# Nanobody mutations at a strand-and-helix site on dynein light chain

An exposed isoleucine on a beta strand marks this site on the target, dynein light chain from Plagiorchiida. Next to that strand runs a helix with both hydrophobic and acidic side chains. All structures and binding effects described here are computed predictions, not laboratory measurements.

Target sequence: MGEVSAIVEGCTMNDEMLEEAVAVSSEAMQQFTLNKDIAAYVKREFDKKYDKSWHCVVGRDYGSFVTHETEHFVDFRLEGLAFLLFKTV

Starting nanobody: EVQLVESGGGLVQPGRSLTLSCAASGFTSSNYPMGWYRQAPGKQRELVAAINSGGVKYADSVKGRFTISRDNAKNSIYLQMNSLRPEDTALYYCARLLELRGIPIIRYWGQGTQVTVSS

Co-folded model of the target and the binder:
């Protein structure tokens, strides 16, 4: 009933990777309360699954602009938090 | 290329009706869950209505007043908005949905169409 949606603001990932980003982020939010811990969890899981080097920023209100590898970028909102997740060399 | 183009917004008085349209291109809209979201100034985007093969869903604030539908021949979805209230004022977006473990993921959006309800 209380429906939560992941709102994608920008994305170059394929759909499977996007689904994983949202799933891992939801898991992180269930386990951790500090944004830095949420971001660390997401980054580490993506490093394990999709090779290094991933970066993750989590917050409620920030601007961002980053350079990233092709097809390895997503910016989305979940439960009022903004997630920036991207890969570099 | 996936594109969604909303239209039909405008300025209307409370109690009036509007029909919003969303033309989809680059994909077959009947193969995906589709939805309408809205964003009022200073607020986060919220679900208004969604439609998939299993049925329709509405936000509590619009139940009984809004109806989502689709026309597969025109690759389009619609939002009939009746009994409009000032709090319905927002930018309305059409969206294609992915759903993972009960979490809708809204990847593709249109540019939005403005609905303003005021006296």

Numbering is sequential along each chain, not by an antibody scheme. The binder's CDR3 loop pairs with the target strand through backbone hydrogen bonds and reaches across to the helix, while binder Y37, I106 and W109 surround that isoleucine, target I7. Each mutant is built on and compared with the baseline, meaning the best design so far.

1. I105->W is predicted to destabilize the complex. This CDR3 isoleucine sits between target A6 on the strand and L18, E19 and V22 on the helix. The mutant has no reliable placement, and the indole is plausibly too large for that groove.

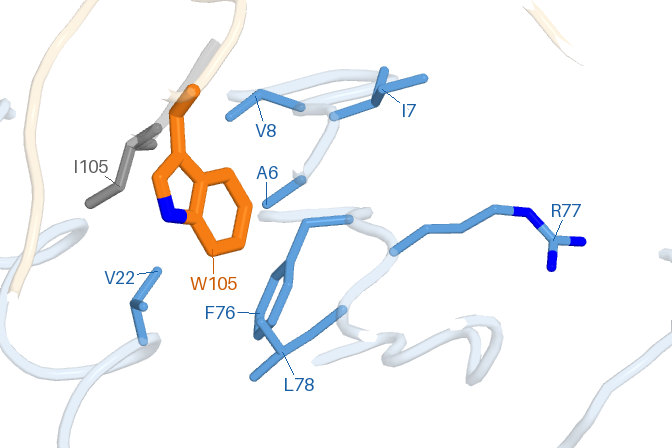
I105->W with the old side chain in gray, the new one in orange, and target residues including A6, V8, V22 and L78 in blue. Here and below, any dashes link polar atoms that lie close in one sampled model; the description keeps to bonds found in a majority of the models.

2. With I105->F, predicted affinity decreases. The binding mode is again uncertain. Phenylalanine keeps the position hydrophobic, which suggests that the surface around target L18 and V22 also selects for shape and suits a branched chain better than a flat ring.

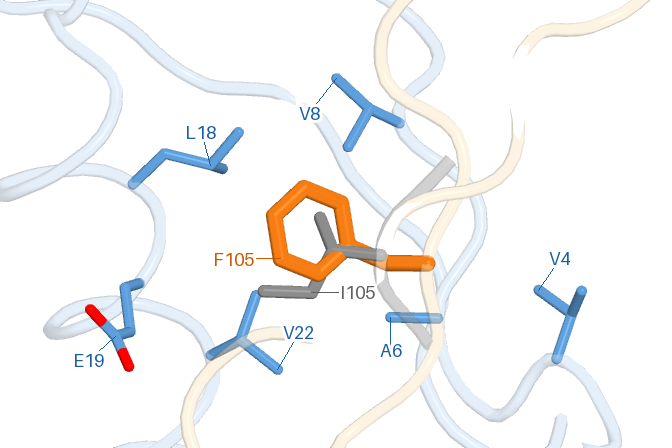
I105->F beside target A6, L18, E19 and V22.

3. R101->H with I105->M is inferior by the score. In the baseline, CDR3 residue R101 rests on target A23 and binder I105 fills the groove, but the mutant's contacts cannot be trusted. Flexible methionine may fit less snugly, although either mutation could be responsible.

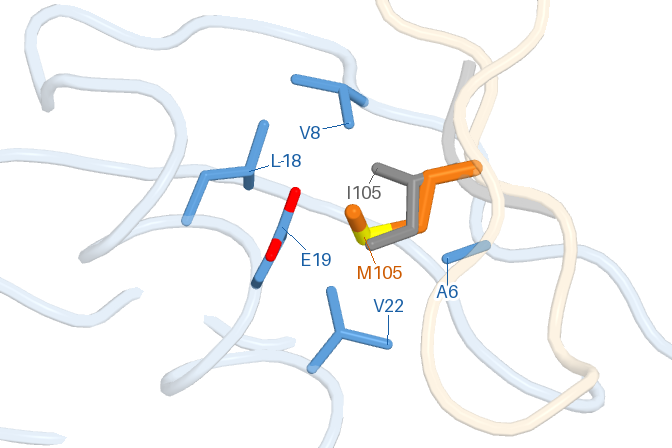
I105->M with target A6, V8, L18 and V22.

4. Combining R96->Q and I105->F is predicted to destabilize the complex. R96, early in CDR3, only grazes target D15, and the mutant yields no dependable structure. Phenylalanine alone gives a similar setback, so there is no sign that glutamine compensates.

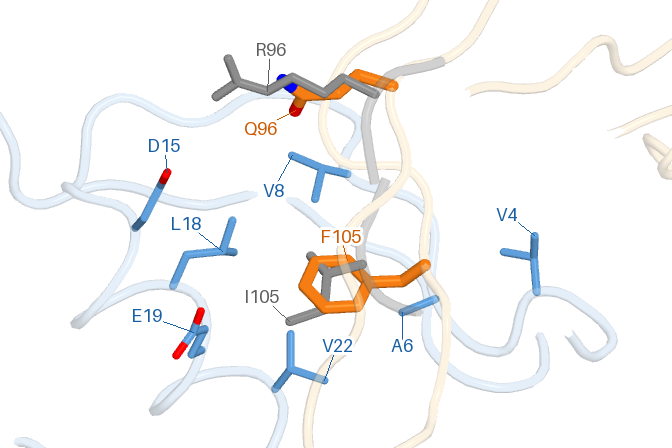
R96->Q and I105->F near target D15, L18 and V22.

5. Predicted affinity decreases sharply with L98->V and I105->Q. Binder L98 in CDR3 normally lies against target D15, and the mutant cannot be placed with confidence. A polar amide in the largely hydrophobic groove is a likely cost, but the shorter valine may contribute.

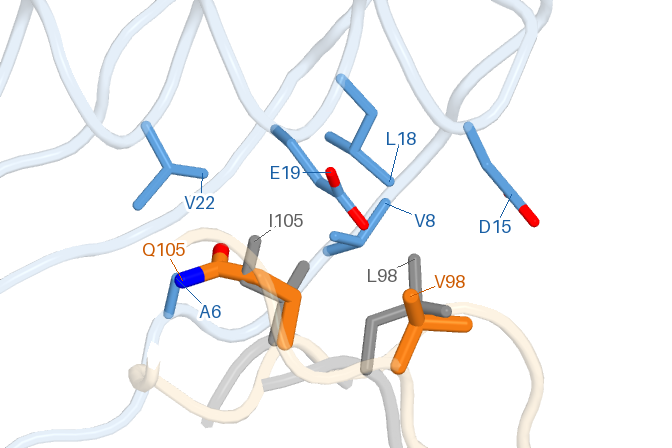
L98->V and I105->Q laid onto the baseline pose, with target D15, L18 and V22.

6. I106->K is far inferior by the score. This CDR3 position hydrogen-bonds through its backbone to target A6 and V8, while its side chain touches target I7. No clear pose emerges for lysine, whose long, charged chain probably suits that nonpolar neighbor poorly.

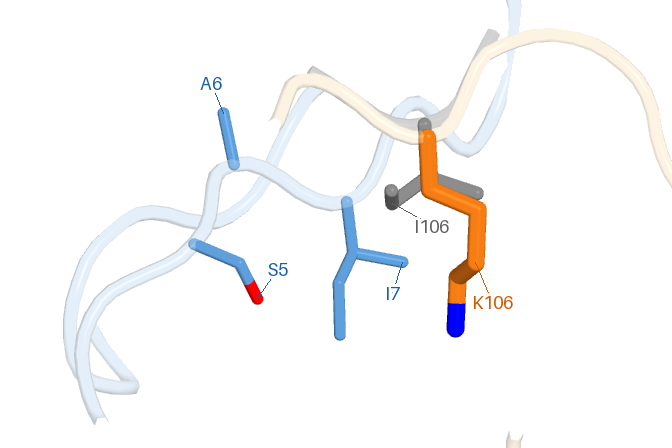
I106->K opposite target S5, A6 and I7.

7. R107->G is predicted to destabilize the complex. The CDR3 arginine forms a salt bridge with target D15, hydrogen-bonds to the backbone of target M13 and leans on target L18. Glycine removes the side chain and may loosen the loop, though the resulting geometry is uncertain.

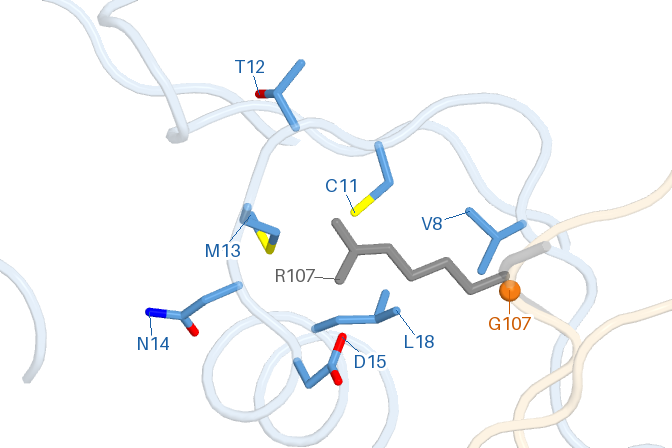
R107->G with target M13, D15 and L18.

8. For I106->R, predicted affinity decreases. Arginine replaces the hydrophobic partner of target I7, and the mutant has no settled binding mode. As with lysine, length or charge may disturb the paired strands.

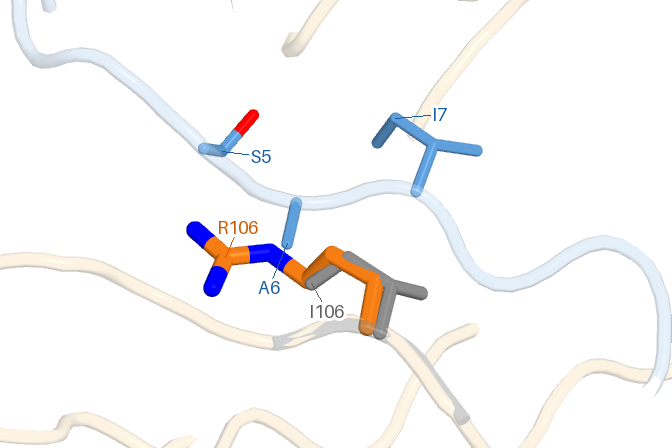
I106->R alongside target S5, A6 and I7.

9. R96->N plus I105->Y is predicted to destabilize the complex greatly. Binder R96 has only a marginal contact with target D15, whereas I105 is central in the groove. Tyrosine fits the pattern of poorly tolerated rings, but without a trustworthy pose or single mutants, the loss cannot be apportioned.

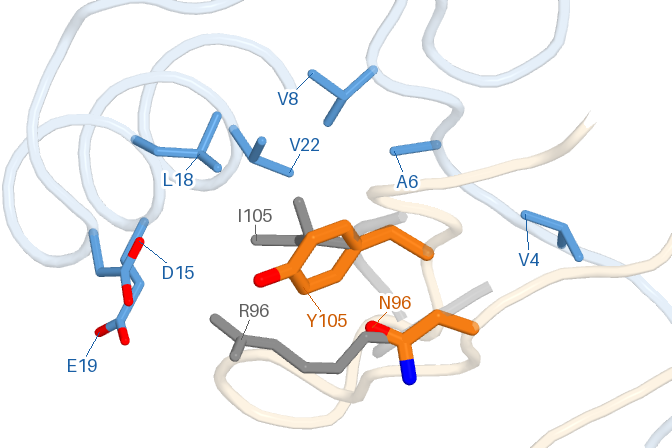
R96->N and I105->Y near target A6, D15, L18 and V22.

10. I103->Y leaves predicted affinity about unchanged and is not kept. The CDR3 isoleucine touches target V22. Tyrosine also reaches target V4, S26 and L78 and hydrogen-bonds to S26, while binder R101 gains a salt bridge to target E20. The contacts do not explain why this broader footprint brings no benefit.

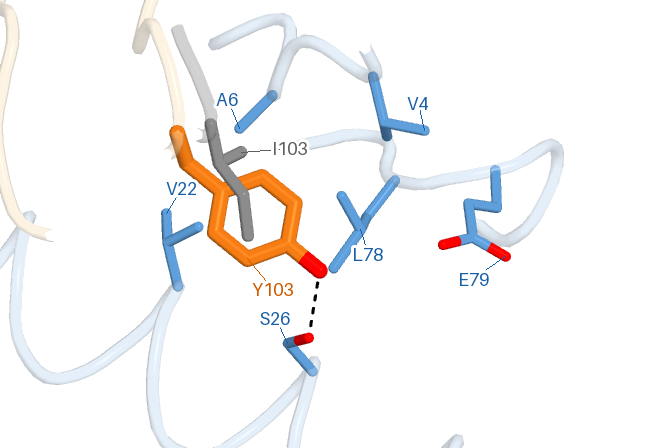
I103->Y among target V4, V22, S26 and L78.

11. R107->S is roughly level by the score, so arginine stays. Serine trades the contacts with target M13, D15 and L18 for one with V8. Binder P104 and I105 also lose their packing against target S5 and A6, respectively. The salt bridge thus appears dispensable here, and glycine's problem may be flexibility.

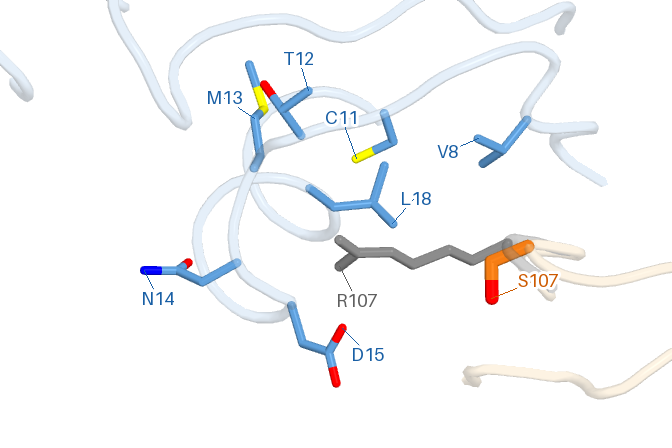
R107->S with target V8, M13, D15 and L18.

12. Together, I105->E and I106->P are far inferior by the score. No credible pose results, but both are chemically suspect. Glutamate would bring negative charge into the groove beside target E19, and proline lacks the backbone NH used in strand pairing.

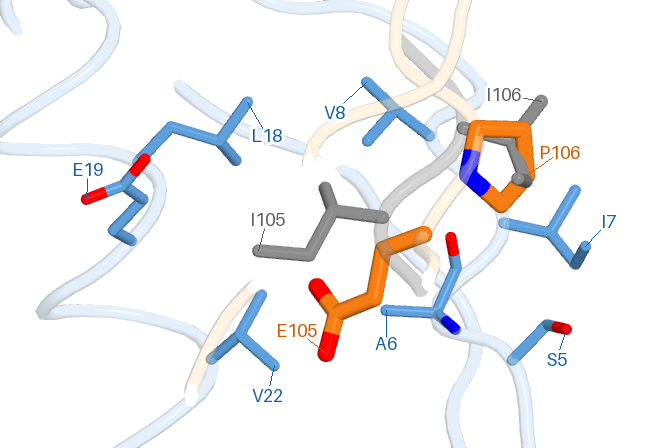
I105->E and I106->P laid onto the baseline pose, with target A6, I7, V8 and E19.

13. Predicted affinity decreases with I103->Y and I106->T. The original isoleucines touch target V22 and I7, respectively, and the new contacts are unresolved. Since tyrosine alone is neutral, threonine is the likelier cause, perhaps because it adds polarity while remaining branched near the backbone.

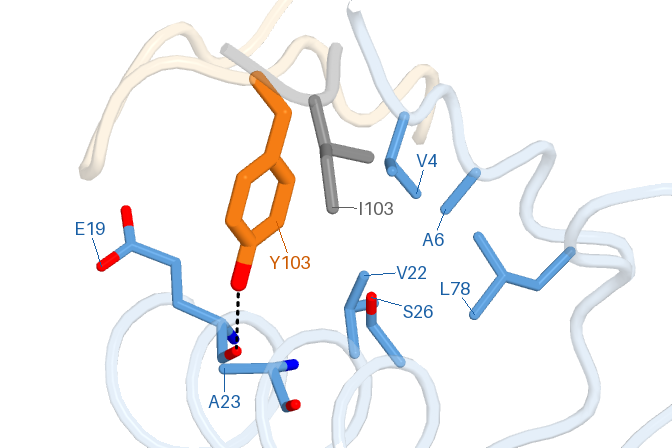
I103->Y in the double mutant, with target V4, V22, S26 and L78.

14. I106->A is predicted to stabilize the complex greatly and becomes the baseline. Alanine gives up the contact with target I7 but keeps the backbone hydrogen bonds to target A6 and V8. Binder L98 now reaches target L18, and the backbone of binder P104 hydrogen-bonds to target S5. A small side chain probably lets the strands settle together, which also fits the losses with lysine and arginine.

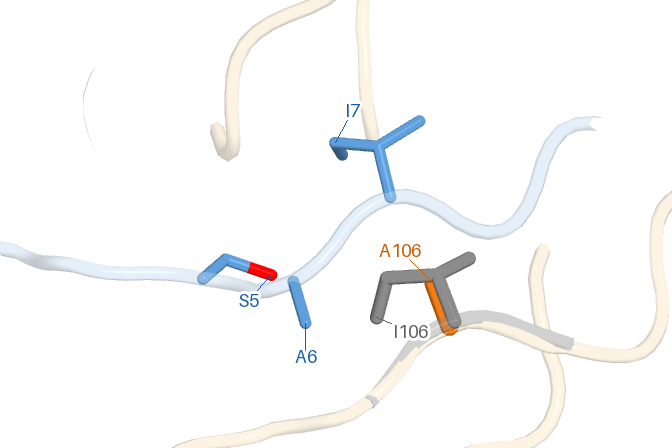
I106->A facing target S5, A6 and I7.

15. With V56->T and P104->I, predicted affinity increases, and both are carried forward. In CDR3, proline hydrogen-bonds to target S5 and A6, whereas isoleucine pairs with the backbone of target V4 and A6 and covers target M1 and G2. In CDR2, T56 just brushes target M1, where valine has no steady contact. Binder A50, N52 and K57 also close around M1, although binder Y37 loses its packing against target S5. The new backbone NH at 104 plausibly extends the pairing, but neither mutation is tested alone.

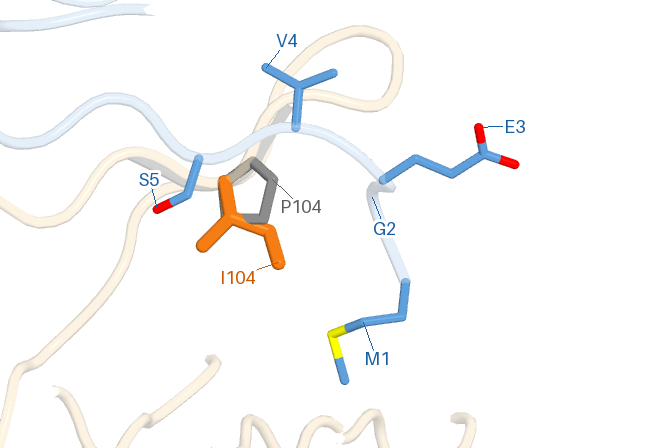
P104->I along target M1 through S5.

16. I104->K with A106->M is inferior by the score. The backbone pairing survives, but lysine leaves target M1 and G2 for a salt bridge with target E3, and methionine meets target I7. Binder Y37 shifts its packing from target I7 to S5, and binder L47 gains target E3. Binder Q44 and A50 lose target R77 and M1, respectively. Renewed crowding at 106, poorer cover of M1 or both could account for the result.

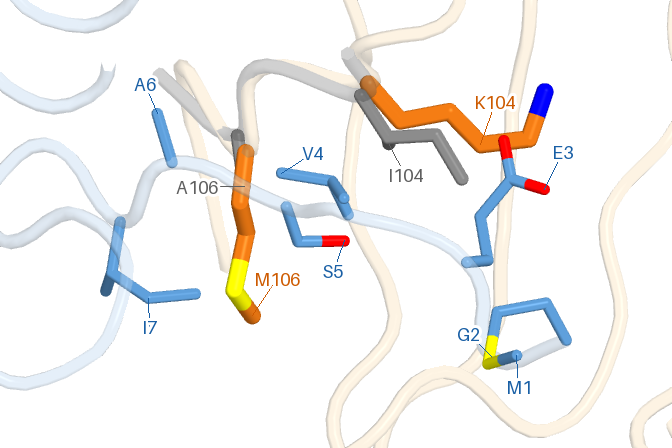
I104->K and A106->M with target M1, E3 and I7.

17. R107->F is predicted to destabilize the complex severely. Phenylalanine retains arginine's current contacts with target V8, C11 and L18 but loses the hydrogen bond to M13 and the salt bridge to D15. Because serine is tolerated on the earlier baseline, those losses may not be the whole story. A rigid, nonpolar ring beside polar groups could carry its own cost.

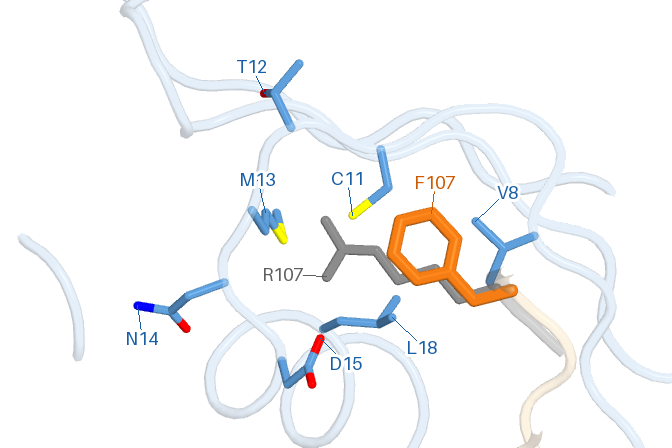
R107->F among target V8, C11, M13, D15 and L18.

18. G102->Q is superior by the score and joins the baseline. Glycine at this CDR3 position pairs with the backbone of target E3, and glutamine extends that pairing to target V4. Binder Y37, L100 and I103 gain packing against target S5, V22 and L78, respectively. Binder E99 loses a hydrogen bond to target G2, and binder R101 a salt bridge to target E27. Since glutamine interacts through its backbone, it may help by favoring an extended loop conformation.

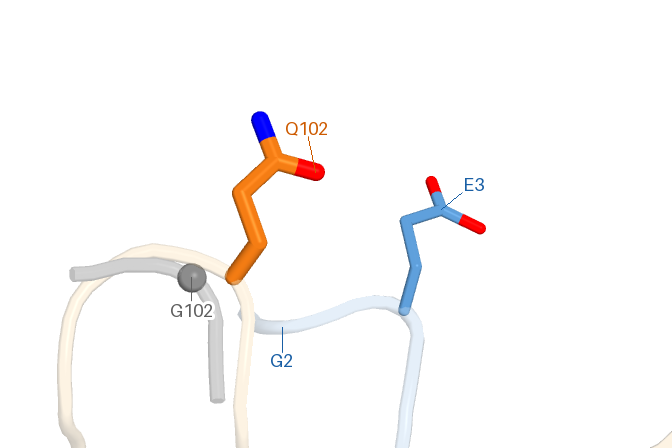
G102->Q next to target G2 and E3.

19. A50->M makes little difference to predicted affinity and is not kept. The CDR2 alanine touches target M1, while methionine finds no lasting partner. Binder N52 also loses target M1, and binder K57 and Q102 lose hydrogen bonds to target G2 and E3, respectively. Binder I104 gains a contact with E3, but the contacts do not clearly explain the tie.

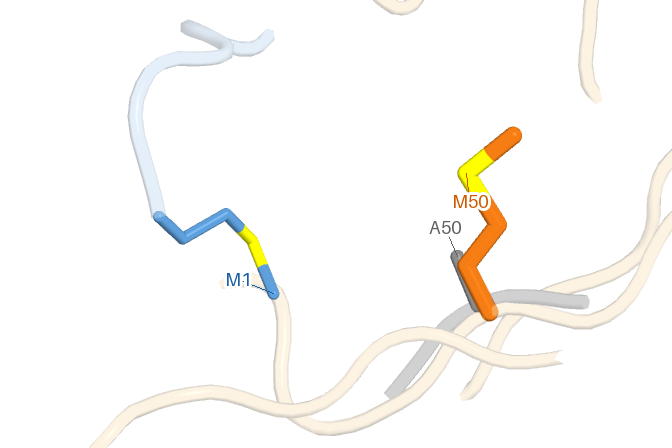
A50->M beside target M1.

The best design is mutant 18, which carries V56->T, G102->Q, P104->I and I106->A. It is far superior to the start by the score, and its interface is predicted with confidence.

Final sequence: EVQLVESGGGLVQPGRSLTLSCAASGFTSSNYPMGWYRQAPGKQRELVAAINSGGTKYADSVKGRFTISRDNAKNSIYLQMNSLRPEDTALYYCARLLELRQIIIARYWGQGTQVTVSS

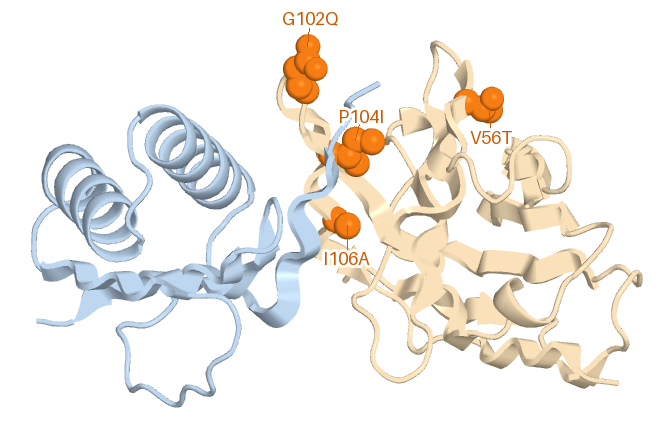
The final complex, with the target in pale blue, the binder in pale orange and side chains that differ from the start as orange spheres.

Above all, the predictions favor a CDR3 that pairs with the target backbone, using binder positions 102, 104 and 106 against target E3, V4, A6 and V8. They prefer glutamine to glycine at 102 and a small alanine at 106, leaving framework Y37, R45 and W109 to cover target I7. At 104, isoleucine supplies a backbone NH and joins CDR2 around target M1, though its benefit is seen only together with T56.

Toward the helix, the predictions favor a branched aliphatic side chain at 105, with isoleucine against target L18, E19 and V22. Position 103 accepts isoleucine or tyrosine. Arginine at 107 combines packing with polar contacts to target M13 and D15, although serine matches it in the starting design. The substitutions to avoid are rings at 105, long or charged side chains at 106, and glycine or phenylalanine at 107. Double mutants also argue, less directly, against polar residues at 105 and threonine or proline at 106.